Designing an antibody against a heavy-metal-associated domain

How can an antibody grip a surface where exposed aromatic rings lie among charged side chains? Rings favor burial, while charges need water or a suitable partner. That is the problem at this helix-and-strand site on a heavy-metal-associated domain-containing protein from Gammaproteobacteria.

Target sequence: MQHFDLKGLTCGHCVRAVTDAIKKLDENAEVDINLATGKMTVVSELPATEIVKAVFAEGYEAYEVK

Starting antibody Fv: VH: QVQLQQPGAEVVKPGASVRLSCKASGYTSTRYSMNWVKQRPGQGLEWIGNIYPWLDIVNHNEKFKSKATLTADTSSSTAYMQLSSLTSDDSAVYYCARAEYGDSPFVYWGQGTTLTVSS VL: DVQMTQSPASLSVSVGETVTITCRASENINNRLAWYQQKQGKSPQLLVYAASNLAAGVPSRFSGSGSGTQYSLKINSLQSEDFGSYYCQHYGLKSSTFGSGTKLEIK

Every structure and outcome here is computed by a model, and no binding has been measured. Numbering runs sequentially along each chain. Antibody residues are called heavy-chain or light-chain, and all others belong to the target. Each variant is compared with the baseline, the best design so far.

What happens on swapping P to E at heavy-chain position 105, a CDR-H3 site with no steady target contact? The predicted effect is neutral, and the baseline stands. The glutamate finds no partner either. Small changes elsewhere, including a backbone hydrogen bond gained between heavy-chain G102 and K7 and packing lost between heavy-chain I57 and K53, may cancel out.

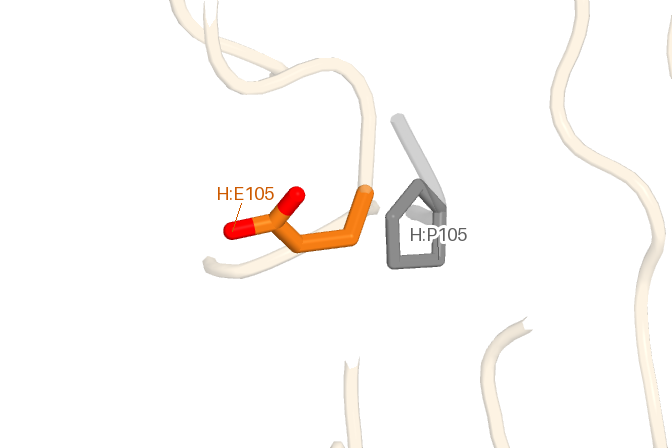
Heavy-chain P to E at position 105, with the old side chain gray and the new one orange; target residues, blue in these close-ups, are too distant to appear. The close-ups each come from a single predicted structure, whose polar contacts are dashed; the text counts only contacts that most of the models share.

In CDR-H2, heavy-chain L55 rests against V52 and K53 and forms a backbone hydrogen bond with K53. How does L to K at position 55 fare? It is inferior by the score and is dropped. The model cannot place the complex reliably. A positive charge is plausibly unwelcome beside a valine and another lysine.

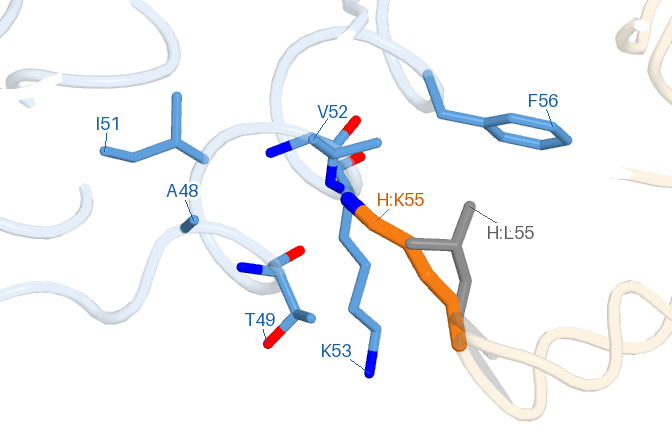
Heavy-chain L to K at position 55, laid onto the earlier pose, with target T49, V52, K53 and F56.

Light-chain K94, in CDR-L3, lies against F56 and hydrogen-bonds to the backbone of A57. What does K to W at position 94 do? The predicted effect is negative, so lysine stays. No dependable binding arrangement emerges. The rigid ring may fit poorly where a slender, flexible chain reached the target backbone.

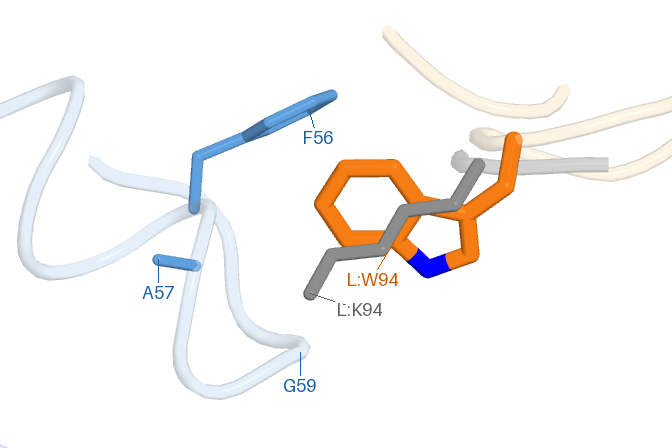
Light-chain K to W at position 94, with target F56, A57 and G59.

What about G to K at heavy-chain position 102, where the CDR-H3 glycine only grazes E61 and Y63? This variant scores as inferior and is set aside. Its placement is uncertain, so no salt bridge to E61 can be claimed. The loop may need glycine's small size or backbone freedom.

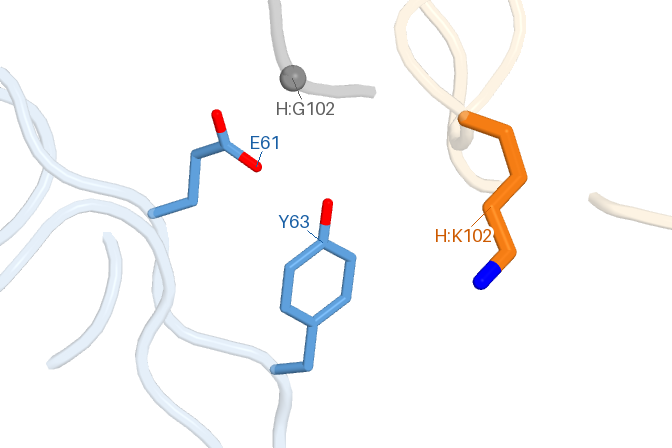
Heavy-chain G to K at position 102, laid onto the earlier pose, with target E61 and Y63.

Light-chain N31, in CDR-L1, has no lasting contact with the target. Does N to D at position 31 matter? The score is essentially unchanged, as is the baseline. Light-chain L93 picks up contact with Y60, but the aspartate itself stays off the interface, probably why its charge counts for little.

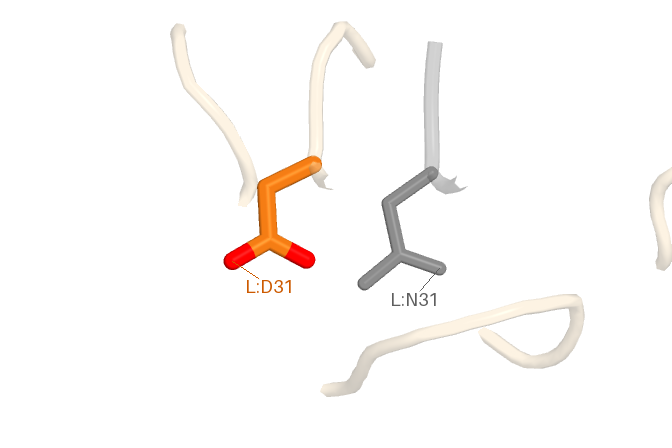
Light-chain N to D at position 31, with no target residue near enough to draw.

How does L to Y at heavy-chain position 55 compare, replacing the leucine that touches V52 and K53? The predicted effect is positive, and this becomes the baseline. Tyrosine lies against T49, V52 and Y63 and hydrogen-bonds to the backbone of E64. Heavy-chain R31, in CDR-H1, now meets Y63 and forms a salt bridge with D5, although heavy-chain Y101 loses its hydrogen bond to A62 and light-chain K94 leaves F56. A ring with a polar tip seems suited to bridging the helix and the neighboring strand.

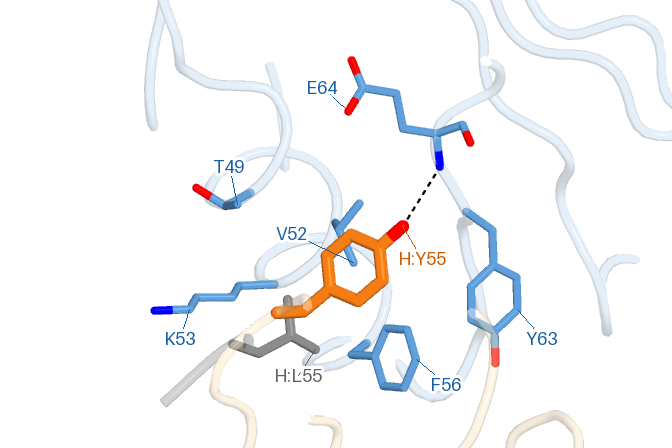
Heavy-chain L to Y at position 55, with target T49, V52, K53, F56, Y63 and E64.

Heavy-chain A99, in CDR-H3, makes no regular target contact. What follows from A to R at position 99? The predicted effect is strongly negative, and the swap is not kept. The model finds no trustworthy pose, perhaps because these surroundings cannot accommodate a long, charged side chain.

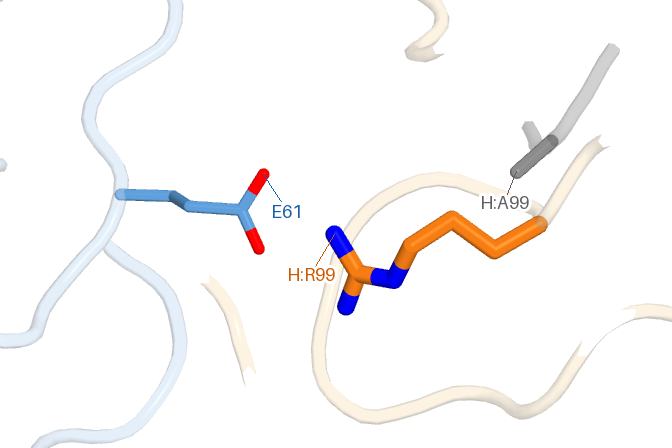
Heavy-chain A to R at position 99, with target E61.

What if three heavy-chain swaps come together: T to G at position 30, A to R at position 99 and Y to W at position 101? Beforehand, T30 and A99 have no steady contacts, and Y101 leans on Y63. The combination is superior by the score, and all three are carried forward. Heavy-chain G30 brushes Y63, R99 forms a salt bridge with E61, and W101 spreads across D5, L6, K7, E61 and Y63. The broader ring may cover the strands better and help position the arginine, but no single swap can take the credit. A swap that is unfavorable alone can belong to a favorable set.

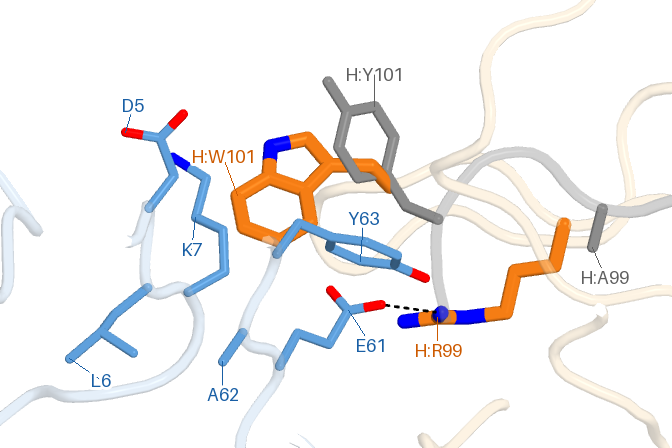
Heavy-chain Y to W at position 101 and A to R at position 99, with target D5, L6, K7, E61, A62 and Y63.

Light-chain L93, in CDR-L3, now touches F56, G59, Y60 and E61. What comes of L to A at position 93? The predicted effect is positive, giving a new baseline. Alanine keeps only the E61 contact, while light-chain K94 gains one with G59. Less bulk may let the loop settle more comfortably, so touching more residues is not necessarily better.

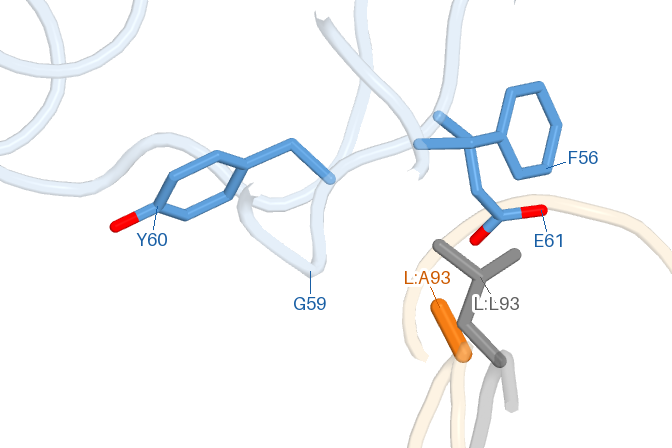
Light-chain L to A at position 93, with target F56, G59, Y60 and E61.

How does the heavy chain respond to G to N at position 30, R to S at position 31 and Y to K at position 55? Here G30 grazes Y63, R31 meets D5 and Y63, and Y55 holds T49, V52, Y63 and E64. The variant is far inferior by the score and is discarded. The antibody docks differently: heavy-chain K55 pairs with E58, S31 skims A57, and N30 has no steady partner. Removing two anchors at once probably undoes the earlier pose, though the individual effects cannot be separated.

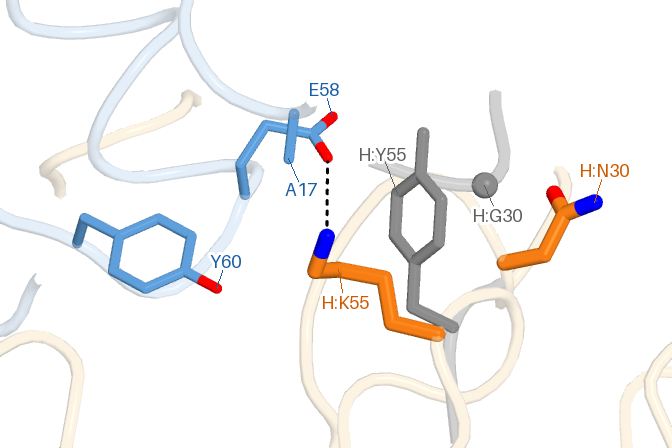
Heavy-chain Y to K at position 55 and G to N at position 30, with the old binder laid onto the new pose and target A17, E58 and Y60.

Heavy-chain V107, in CDR-H3, sits clear of the target. What is the result of V to E at position 107? By the score it is superior, and it joins the baseline. The glutamate also makes no steady target contact, so the interface does not explain the gain.

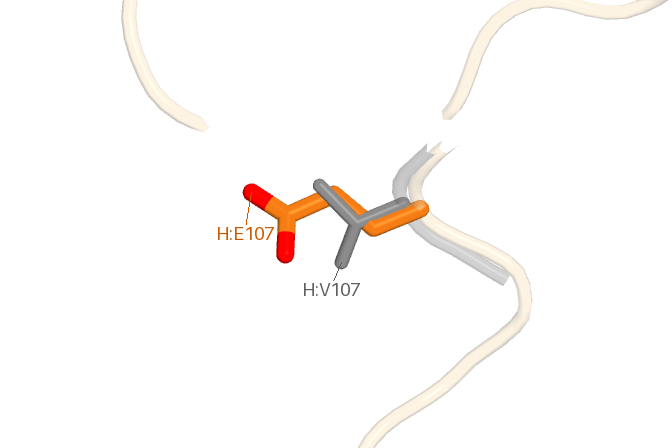
Heavy-chain V to E at position 107, with no target residue within drawing range.

What does Y to L at heavy-chain position 55 do in this setting, where tyrosine spans T49, V52, Y63 and E64? The predicted effect is strongly negative, and tyrosine remains. Leucine reaches only V52 and K53, and the pose shifts. Light-chain A93 and K94 move against F56, while heavy-chain R31 loses D5 and heavy-chain W54 loses Y63. This suggests that the tyrosine steadies contacts beyond its own.

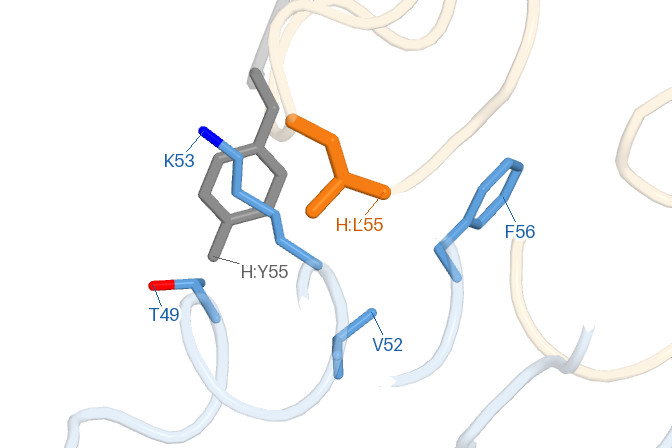
Heavy-chain Y to L at position 55, with the old binder laid onto the new pose and target T49, V52, K53 and F56.

Heavy-chain G30 and Y32 lightly touch Y63, and heavy-chain Y52 sits against F56. What happens with G to K at position 30, Y to W at position 32 and Y to F at position 52? The set scores as far inferior and is not adopted. The new residues keep much the same contacts, but heavy-chain W54 parts from Y63, and heavy-chain W101 from L6 and E61. Extra bulk in CDR-H1 may disturb the neighboring loops, though the missing hydroxyl could also matter.

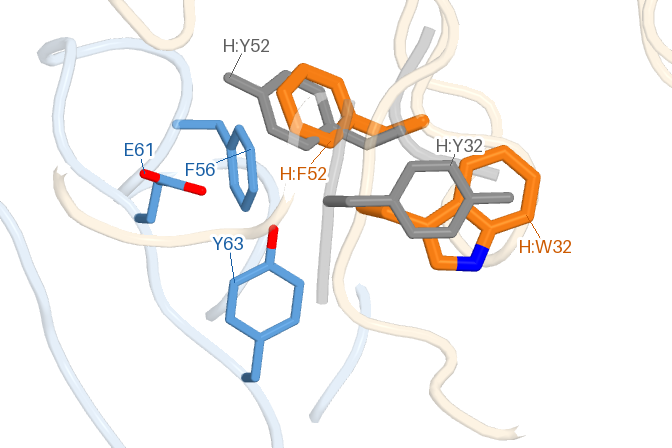
Heavy-chain Y to F at position 52 and Y to W at position 32, with target F56, E61 and Y63.

How does K to R at light-chain position 94 turn out, given that lysine touches G59 and hydrogen-bonds to the backbone of A57? The predicted effect is negative, and the baseline holds. Arginine preserves both interactions, yet heavy-chain W54 loses Y63 and heavy-chain Y55 loses T49. As with tryptophan, a bulkier end group may fit less well, here perhaps nudging the whole antibody.

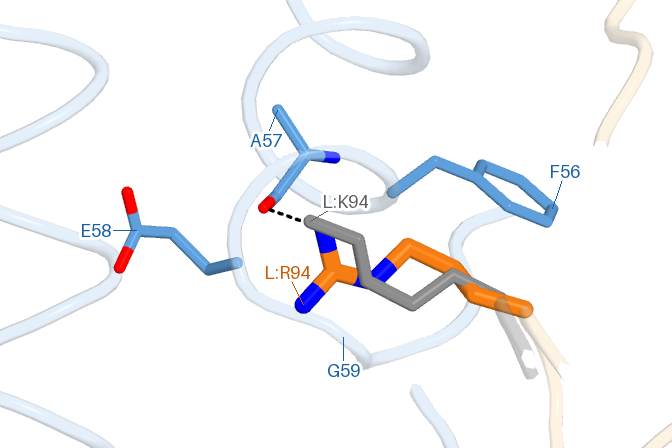
Light-chain K to R at position 94, with target F56, A57, E58 and G59.

And Y to F at heavy-chain position 55, which removes just the hydroxyl from the residue contacting T49, V52, Y63 and E64? It is far inferior by the score, so tyrosine is retained. Phenylalanine still meets V52 and Y63, but the T49 contact and E64 hydrogen bond disappear, and heavy-chain W54 loses Y63. The hydroxyl appears to secure the ring in place.

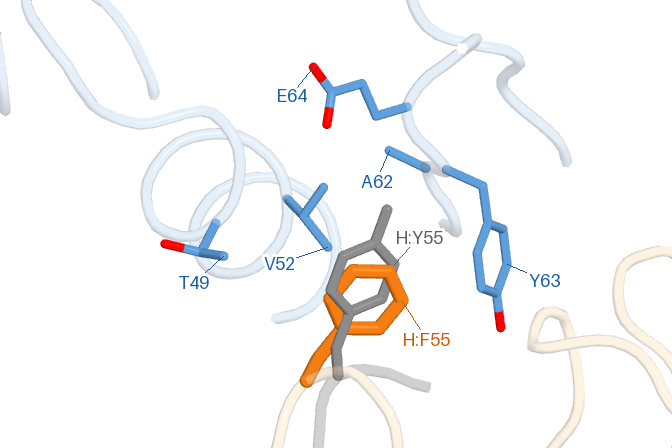
Heavy-chain Y to F at position 55, with target T49, V52, A62, Y63 and E64.

The best design overall carries heavy-chain G30, Y55, R99, W101 and E107, plus light-chain A93. It is far superior to the start by the score, and its interface is predicted with confidence.

Final sequences: VH: QVQLQQPGAEVVKPGASVRLSCKASGYTSGRYSMNWVKQRPGQGLEWIGNIYPWYDIVNHNEKFKSKATLTADTSSSTAYMQLSSLTSDDSAVYYCARREWGDSPFEYWGQGTTLTVSS VL: DVQMTQSPASLSVSVGETVTITCRASENINNRLAWYQQKQGKSPQLLVYAASNLAAGVPSRFSGSGSGTQYSLKINSLQSEDFGSYYCQHYGAKSSTFGSGTKLEIK

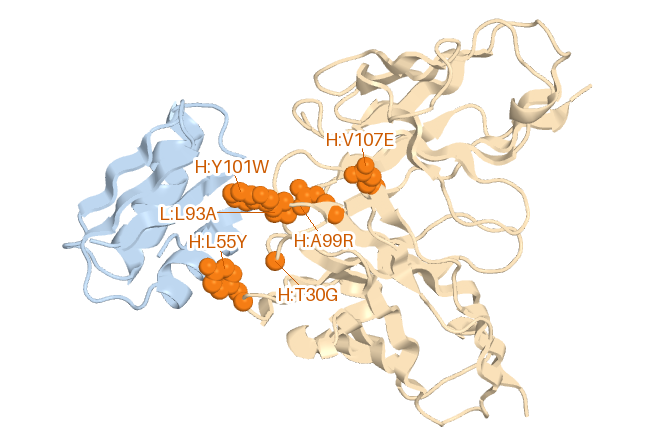
The final complex, with the target pale blue, the binder pale orange and side chains that differ from the start as orange spheres.

What does this target want from a binder? The predictions favor aromatic cover secured by well-placed polar contacts. The clearest preference is tyrosine at heavy-chain position 55, with its ring against V52 and Y63 and a hydrogen bond to the E64 backbone. Heavy-chain W54 adds to the cover on Y63, heavy-chain Y52 and I57 meet F56, and heavy-chain W101 lies across the strands. Heavy-chain R31 and R99 pair with acidic D5 and E61, though R99 is favored only alongside the swaps at positions 30 and 101.

Elsewhere, the predictions favor small residues at heavy-chain position 102 and light-chain position 93, lysine at light-chain position 94 and, for unclear reasons, glutamate at heavy-chain position 107. They argue against leucine, lysine or phenylalanine at heavy-chain position 55, bulkier groups at light-chain position 94, and adding a positive charge merely because an acidic residue is nearby.